The surface that the nanobody covered on its target, a cyanobacterial HNH endonuclease, combined a cysteine-containing loop, a strand and one face of a helix. It offered both charged and hydrophobic side chains, with a further loop off to one side.

The target sequence was: MPMQRERYPDDWDAIALQIKTEAGWKCQECGRECRRSGETLSDFIDRVVTETPSQLLDEIIDKPARFILTVAHLNHIPEDCRRENLKALCSVCHCRYDLKAMARKKRLKREYHGQQRLFDLDN

The starting nanobody was: QVQLVESGGGLVQPGGRLRLSCAASGFTFSSYGMQWYRQSPGTERELVAAIMSIGGIPDYGDSVKGRFTISRDNAKTTVYLEMNSLKPEDTATYYCSAVLYGETYWGRGTQVTVSS

Modelled complex:
Amino acid sequence: MPMQRERYPDDWDAIALQIKTEAGWKCQECGRECRRSGETLSDFIDRVVTETPSQLLDEIIDKPARFILTVAHLNHIPEDCRRENLKALCSVCHCRYDLKAMARKKRLKREYHGQQRLFDLDN
Amino acid sequence: QVQLVESGGGLVQPGGRLRLSCAASGFTFSSYGMQWYRQSPGTERELVAAIMSIGGIPDYGDSVKGRFTISRDNAKTTVYLEMNSLKPEDTATYYCSAVLYGETYWGRGTQVTVSS
Repeated sequence: MPMQRERYPDDWDAIALQIKTEAGWKCQECGRECRRSGETLSDFIDRVVTETPSQLLDEIIDKPARFILTVAHLNHIPEDCRRENLKALCSVCHCRYDLKAMARKKRLKREYHGQQRLFDLDN
Repeated sequence: QVQLVESGGGLVQPGGRLRLSCAASGFTFSSYGMQWYRQSPGTERELVAAIMSIGGIPDYGDSVKGRFTISRDNAKTTVYLEMNSLKPEDTATYYCSAVLYGETYWGRGTQVTVSS
């Protein structure tokens, strides 16, 4: 995180807030309602849970991290903050989007037992 | 105008198969995720499958994993649900949906009936 932070613009937090706000604090891929900046879990529940009993309430209580909205760079280049490259994604969709990249990274670590990092540096 | 039109429903016997289609228009289809939901009388509408516009692994409801496959064709602006090994419990109205600018849009639904 700290090593990649200098690649983000100085106003990244403001850009991210704008993207999330324009998305209505909903995931732009699946529509999941997400917590707003500074919103307590209790206030979030009051805002989005309209019936009892509620499968949504059960999920919020059991898996609250699913309801955190993030902003993804679709090409994975933090410097590229064009609107078409930015999407507000819940943590579930963000994980599913990144899963192939995470699996590839784990495989590369297993295949290169410390000594084969040279081809990464040569590129 | 945003329109989502489901088709492909019908009556099938247990163990049968169906392919549902949802033709989408009135928005940039390739930029938005698509979902299938279903609802039986007296129950909550439940997620069946979801597919992202940006790639990644599709999501499935627990009761349909391994039997149903969601896919999309951006050139035809159509999302599909391939339904295999159908069970009486799959009987429902199936709805296509998309979330655009913070609002959920729904089709009118297509009926799937699985009976012996």

All structures and binding effects described here were computed, not measured in a laboratory. Residues were numbered sequentially along each chain, not by an antibody scheme.

At the outset, the binder's CDR1 and CDR2 converged on target E29, CDR2 also lay against the helix bearing target R96 and Y97, and CDR3 met the target loop from K26 to G31. Each round made two substitutions in the parent, the best design up to that point. Substituted positions below always belong to the binder.

Round 1 changed G to D at position 33 and S to M at position 53. The CDR1 glycine had hydrogen-bonded to target E29 through its backbone, while the CDR2 serine bonded to target E29 and K87. The predicted affinity trailed the parent's by a wide margin. No reliable complex emerged, perhaps because aspartate brought negative charge near the glutamate while methionine removed a hydroxyl suited to it.

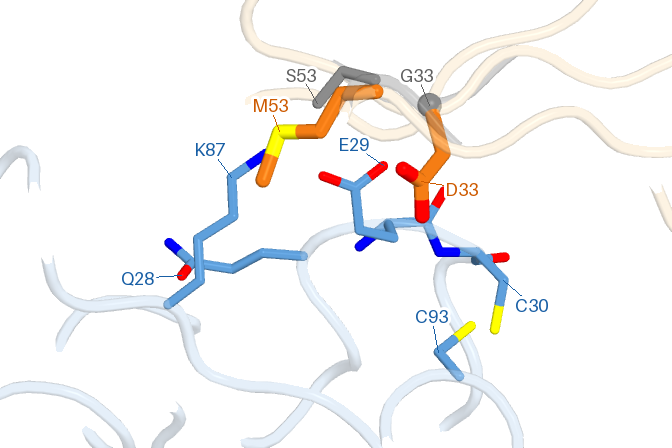
G to D at position 33 and S to M at position 53, overlaid on the parent's pose near target E29 and K87, with old side chains gray, new ones orange and target residues blue. Throughout, dashed lines are the polar contacts of just the one model drawn; a bond that most other predictions lack is treated as absent in the text.

Round 2 changed G to D at position 56 and P to A at position 58, both in CDR2. The glycine had grazed target R96 and Y97, and the proline's backbone had bonded to R96. Afterwards the predicted affinity was about the same, and the parent was kept. The aspartate formed a salt bridge with target K100, but the bond at position 58 disappeared and nearby packing was rearranged, so gains and losses may have cancelled.

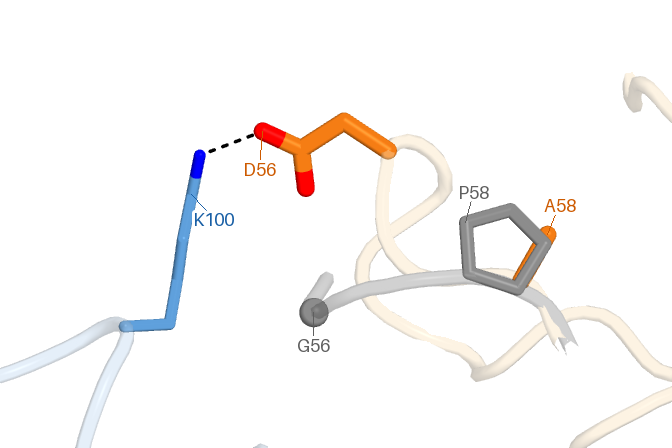
G to D at position 56 and P to A at position 58 near target K100, with the parent overlaid on the new pose.

Round 3 changed M to R at position 52 and D to W at position 59. The methionine had rested against target E29, C93, R96 and Y97, and the aspartate had formed a salt bridge with R96. The pair was predicted to hinder binding severely. The variant found no convincing placement, plausibly because it both removed the arginine's counter-charge and set a positive charge beside it.

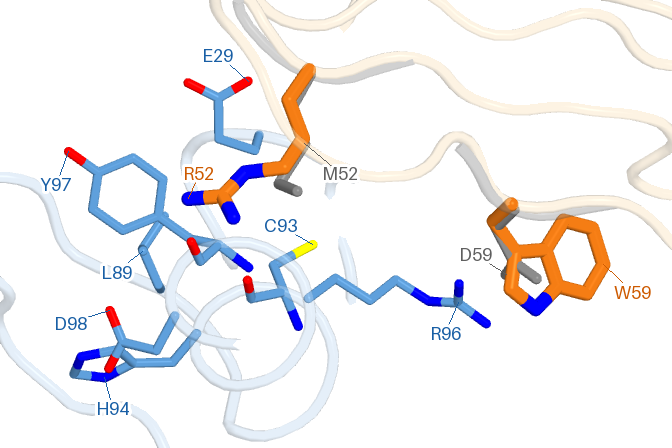
M to R at position 52 and D to W at position 59, overlaid on the parent's pose near target E29, C93, R96 and Y97.

Round 4 changed S to D at position 31 and Y to N at position 32, in CDR1. The serine's backbone had bonded to target K87, while the tyrosine only brushed target E29 and K87. Predicted affinity went up, and this variant became the parent. The backbone bond persisted and the asparagine lay only loosely against E29, so the contacts did not explain the gain.

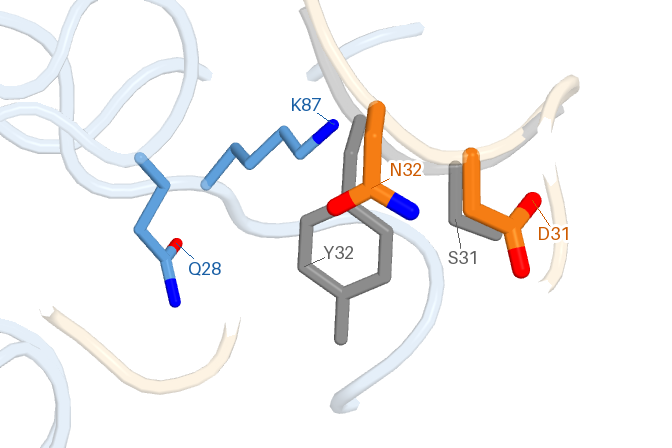
S to D at position 31 and Y to N at position 32 beside target Q28 and K87.

Round 5 changed S to Y at position 53 and D to W at position 59, replacing the hydrogen-bond partner of target E29 and K87 and the salt-bridge partner of target R96. This amounted to a large downgrade in predicted binding. The complex could not be modelled with confidence. Tyrosine retained a hydroxyl, but probably held it too far out to stand in for serine, and tryptophan offered no charge.

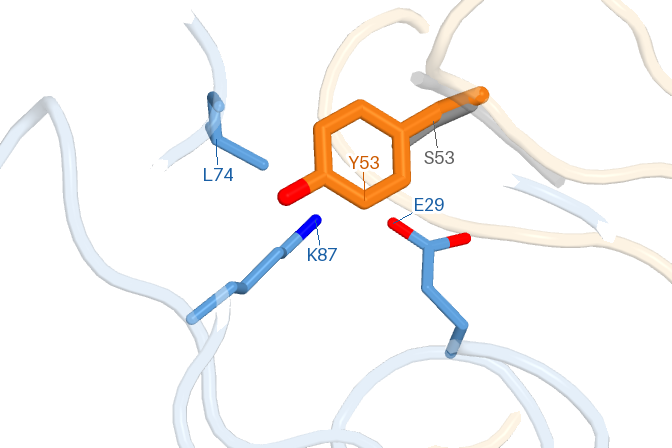
S to Y at position 53, overlaid on the parent's pose near target E29, L74 and K87.

Round 6 changed D to G at position 31 and G to F at position 102, in CDR3. The old residues had made backbone hydrogen bonds to target K87 and K26, respectively. The substitutions pushed predicted binding downward. Phenylalanine kept its backbone bond and added packing against target E22, A23 and G24, but the new glycine lost the bond to K87. A more flexible CDR1 may have cost more than the ring supplied.

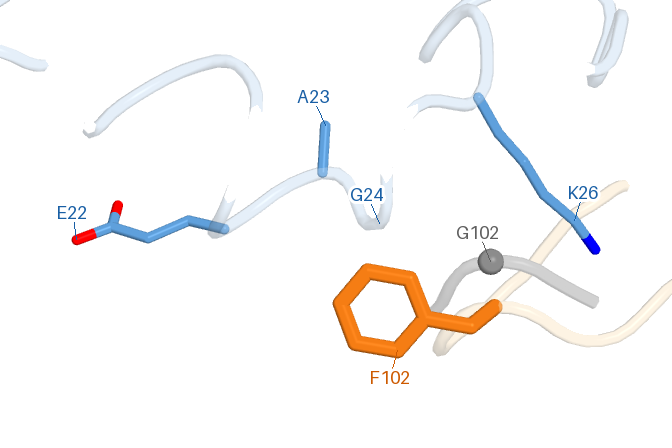
G to F at position 102 beside target E22, A23, G24 and K26.

Round 7 changed I to V at position 54 and I to F at position 57. The first isoleucine had nestled among target E29, L74, L89 and Y97, while the second touched target L99 and bonded backbone to backbone with R96. The computed affinity fell short of the parent's. The binder shifted, valine retained only Y97, and phenylalanine leaned on target R96 and K100 as the backbone bonds from positions 57 and 58 were lost. Valine was probably too short to span the hydrophobic patch, although either substitution could have moved the loop.

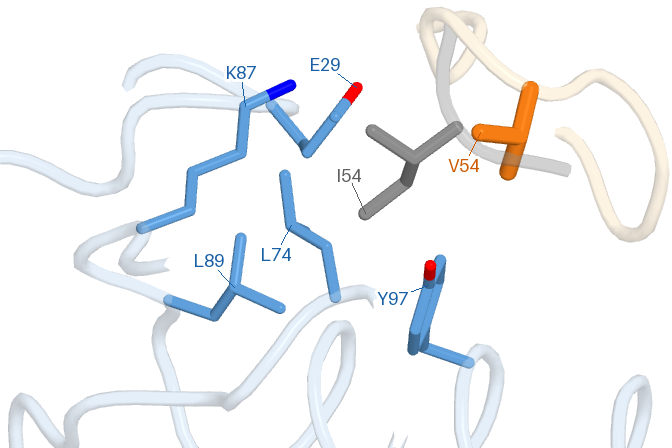
I to V at position 54 among target E29, L74, L89 and Y97.

Round 8 changed S to N at position 53 and G to S at position 55. The serine had bonded to target E29 and K87, and the glycine had made glancing contact with target Y97. The predicted affinity was then much lower. No dependable binding mode was found, suggesting that polarity alone was insufficient at position 53, or that the loop needed glycine's freedom at position 55.

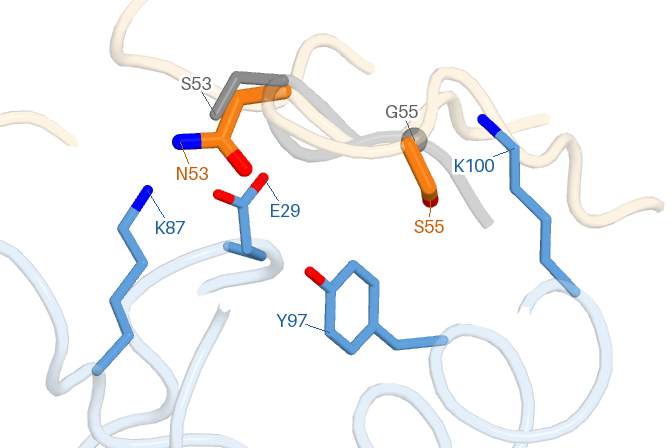
S to N at position 53 and G to S at position 55, overlaid on the parent's pose near target E29, K87 and Y97.

Round 9 changed I to V at position 57 and G to M at position 102. The isoleucine had engaged target L99 and the R96 backbone, and the glycine had bonded to target K26. In the prediction, the pair strongly hindered binding. The interface was left undefined for no obvious reason, since valine was a conservative change and position 102 had already accommodated a ring.

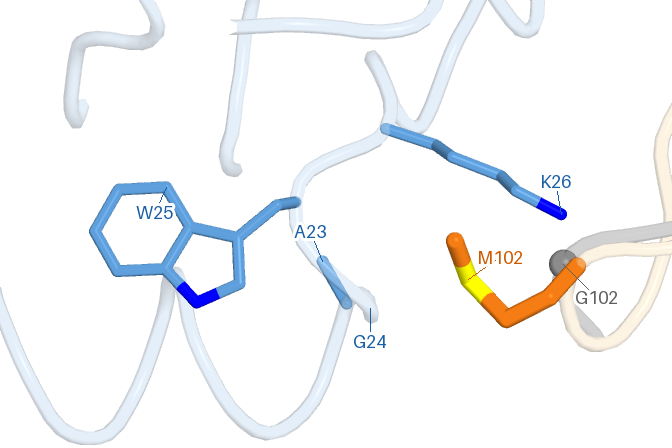
G to M at position 102, overlaid on the parent's pose near target A23 to K26.

Round 10 changed S to R at position 53 and D to F at position 59, where the old residues had held target E29 and K87, and target R96, respectively. Modelled affinity went down sharply. No credible complex formed. Although arginine could in principle pair with glutamate, it was probably too long for the serine's site, and phenylalanine could not replace the salt bridge.

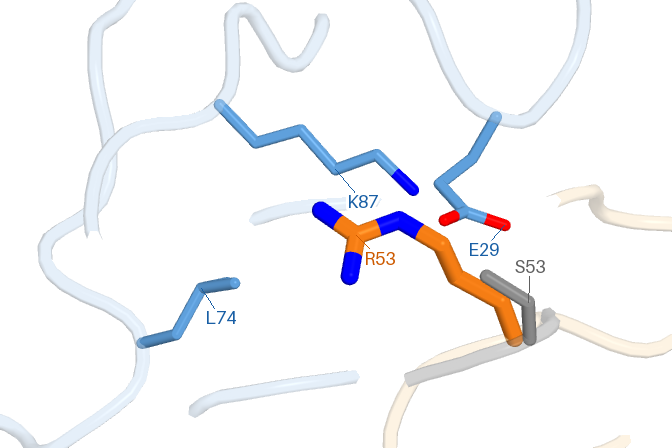
S to R at position 53, overlaid on the parent's pose near target E29, L74 and K87.

Round 11 changed D to K at position 31 and V to F at position 99. The aspartate's backbone had bonded to target K87, and the CDR3 valine had lain against target C30 and G31. The result was a large upgrade in predicted binding, and the variant became the parent. Lysine kept the backbone bond, phenylalanine extended the packing to target K26 and Q28, and binder E44 in the framework gained a hydrogen bond to target Q55. Broader coverage of the loop by a flat ring was a plausible cause, though its effect was not separated from the lysine's.

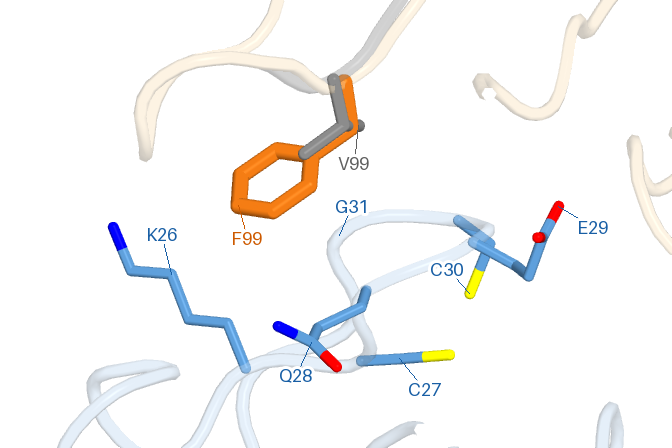
V to F at position 99 against the target loop from K26 to G31.

Round 12 changed G to F at position 56 and D to W at position 59. The glycine had skimmed target R96, Y97 and K100, and the aspartate had paired with R96. The substitutions drove predicted binding steeply downward. The binder had no well-defined position, perhaps because two large rings crowded the helix while the salt bridge was removed.

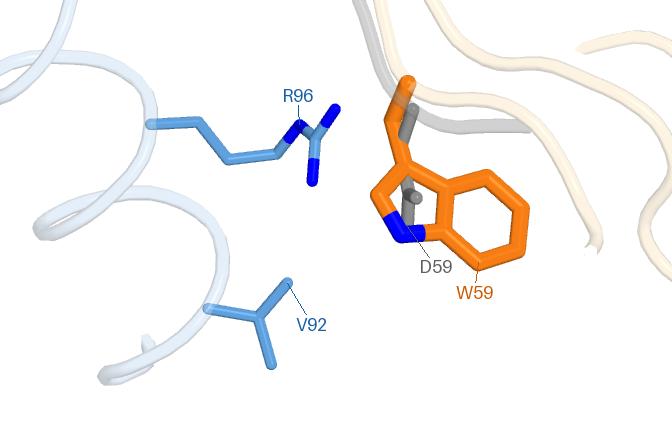
D to W at position 59, overlaid on the parent's pose near target V92 and R96.

Round 13 changed K to R at position 31 and S to N at position 53. The lysine's backbone had bonded to target K87, and the serine in this parent bonded only to target E29. The expected affinity lagged far behind the parent's. No trustworthy complex resulted. Because arginine conserved the charge, the asparagine, shared with round 8, was the likelier cause.

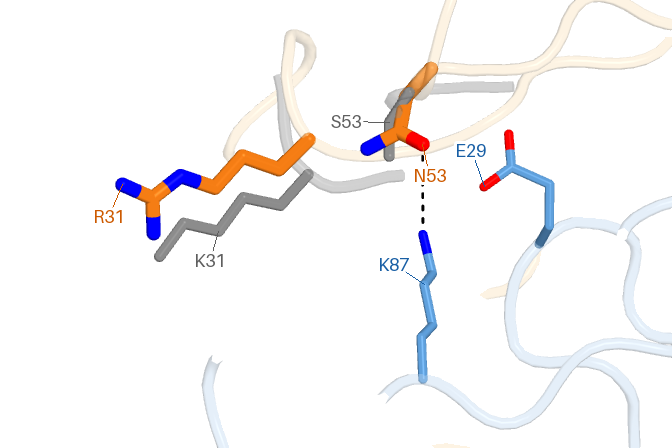
K to R at position 31 and S to N at position 53 near target E29 and K87.

Round 14 changed K to A at position 31 and G to H at position 33, whose backbones had bonded to target K87 and E29, respectively. After these substitutions, the predicted affinity was far lower. The binder could not be placed reliably. Together with round 1, this suggested that position 33 had little room for a side chain.

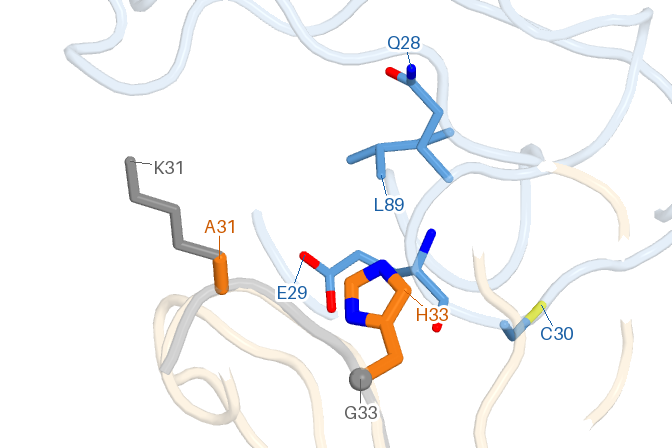
K to A at position 31 and G to H at position 33, overlaid on the parent's pose near target Q28, E29 and C30.

Round 15 changed I to Y at position 54 and G to S at position 102. The isoleucine had fitted among target E29, L74, L89 and Y97, and the glycine had bonded to target K26. The combination was computed to hinder binding greatly. The docking was uncertain, and tyrosine may have overfilled the patch that valine had underfilled, though the serine could also have contributed.

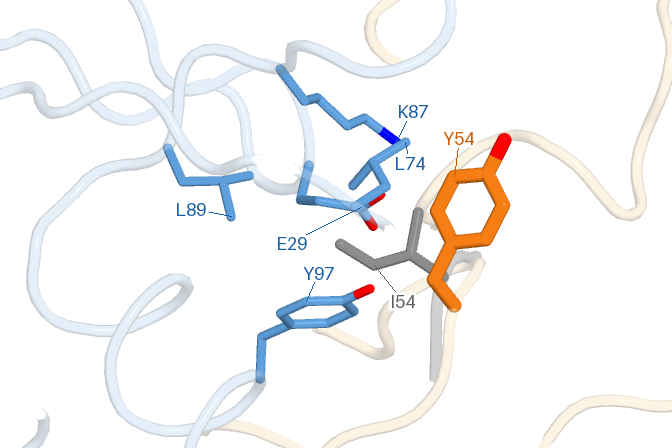
I to Y at position 54 among target E29, L74, L89 and Y97.

Round 16 changed G to Y at position 56 and P to W at position 58. The glycine had lightly touched the target helix, and the proline's backbone had bonded to target R96. Predicted affinity dropped steeply. No clear interface remained. As these positions had tolerated aspartate and alanine, aromatic bulk was the probable difficulty.

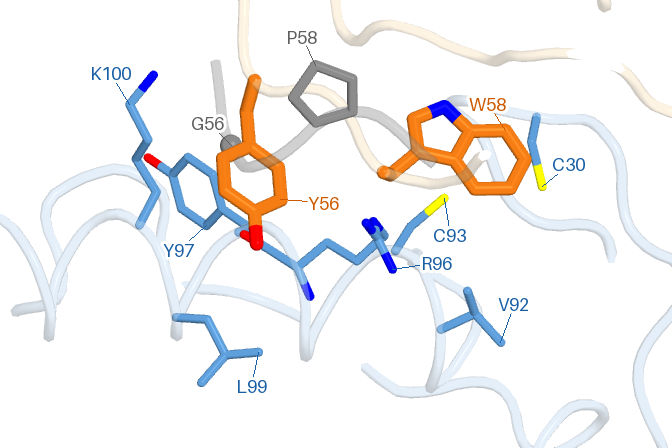
G to Y at position 56 and P to W at position 58, overlaid on the parent's pose near target R96, Y97 and K100.

Round 17 changed S to N at position 53 and D to L at position 59, replacing the partners of target E29 and R96. This was a severe downgrade in modelled binding. The complex was again unresolved. Leucine resembled aspartate in shape but lacked its charge, although the accompanying asparagine might alone have accounted for the loss.

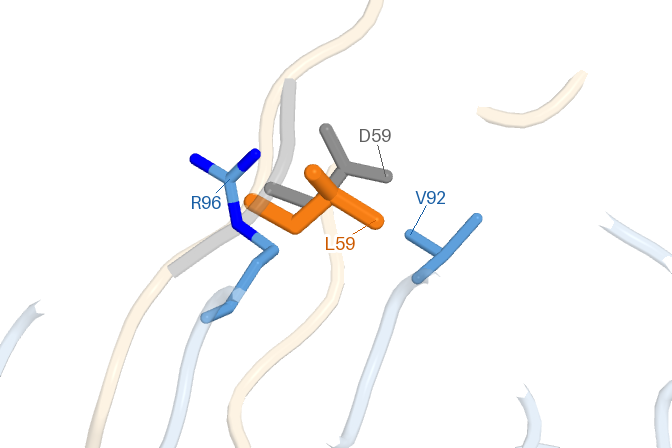
D to L at position 59, overlaid on the parent's pose near target V92 and R96.

Round 18 changed I to T at position 57 and D to E at position 59. The isoleucine had packed against target L99 and K100 and bonded to the R96 backbone, while the aspartate had paired with R96. The substitutions pushed predicted binding far downward. Threonine kept the backbone bond but lost the packing, glutamate touched R96 without a salt bridge, and binder F99 lost contact with target Q28. Side-chain length at position 59 and hydrophobicity at position 57 may both have mattered.

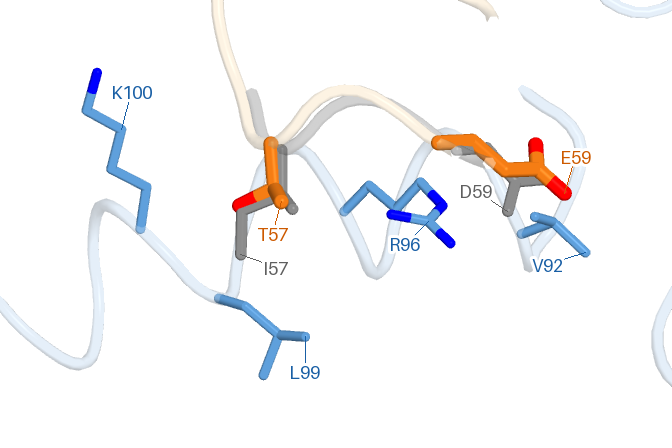
I to T at position 57 and D to E at position 59 beside target R96, L99 and K100.

Round 19 changed S to V at position 53 and G to Q at position 102, where the old residues had bonded to target E29 and K26, respectively. The predicted affinity fell well below the parent's. No convincing arrangement was obtained. Valine, though small, had no hydroxyl to offer the glutamate, and the glutamine's share in the loss was unknown.

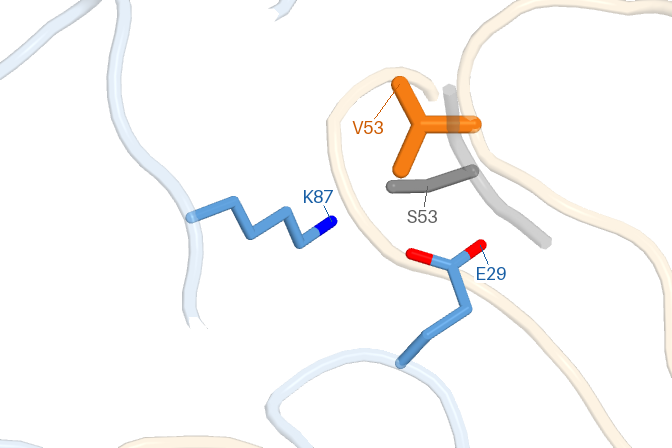
S to V at position 53, overlaid on the parent's pose near target E29 and K87.

The best design overall came from round 11 and carried S to K at position 31, Y to N at position 32 and V to F at position 99. Its interface was modelled confidently, and its predicted binding was far stronger than that of the starting nanobody.

Its sequence was: QVQLVESGGGLVQPGGRLRLSCAASGFTFSKNGMQWYRQSPGTERELVAAIMSIGGIPDYGDSVKGRFTISRDNAKTTVYLEMNSLKPEDTATYYCSAFLYGETYWGRGTQVTVSS

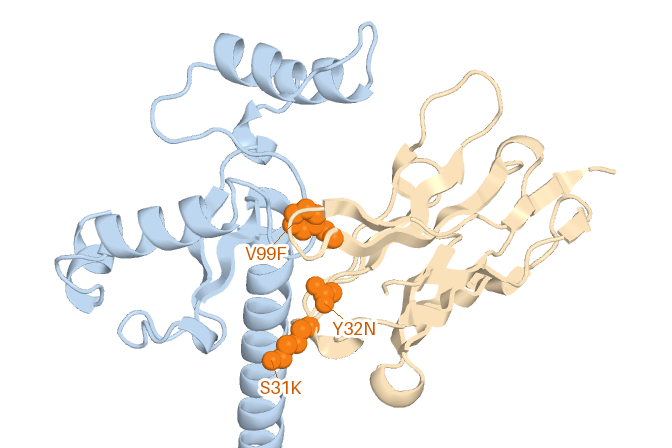
The final complex, with the target pale blue, the binder pale orange and the side chains that differ from the start shown as orange spheres.

Because substitutions always came in pairs, the preferences of individual positions remained inferences. Around target E29, the predictions favored small, precisely placed hydrogen-bonding groups, supplied by binder G33, Q35 and S53. Every variant that replaced G33 or S53 lost a well-defined complex. Along the target helix they favored the short acidic D59 opposite R96, backbone bonds from I57 and P58, and aliphatic packing from M52, I54 and I57, with I54 also reaching target L74 and L89.

On the target loop from K26 to G31, the predictions favored an aromatic ring at binder position 99, with G102 retained for its backbone bond to K26. Position 31 held target K87 through its backbone whether it was serine, aspartate or lysine, and so appeared to need no particular charge. The changes to avoid, on this computed evidence, were side chains at position 33, aromatic bulk at positions 54 and 56 to 59, smaller residues in place of either isoleucine, and any replacement of the serine and aspartate that held target E29 and R96.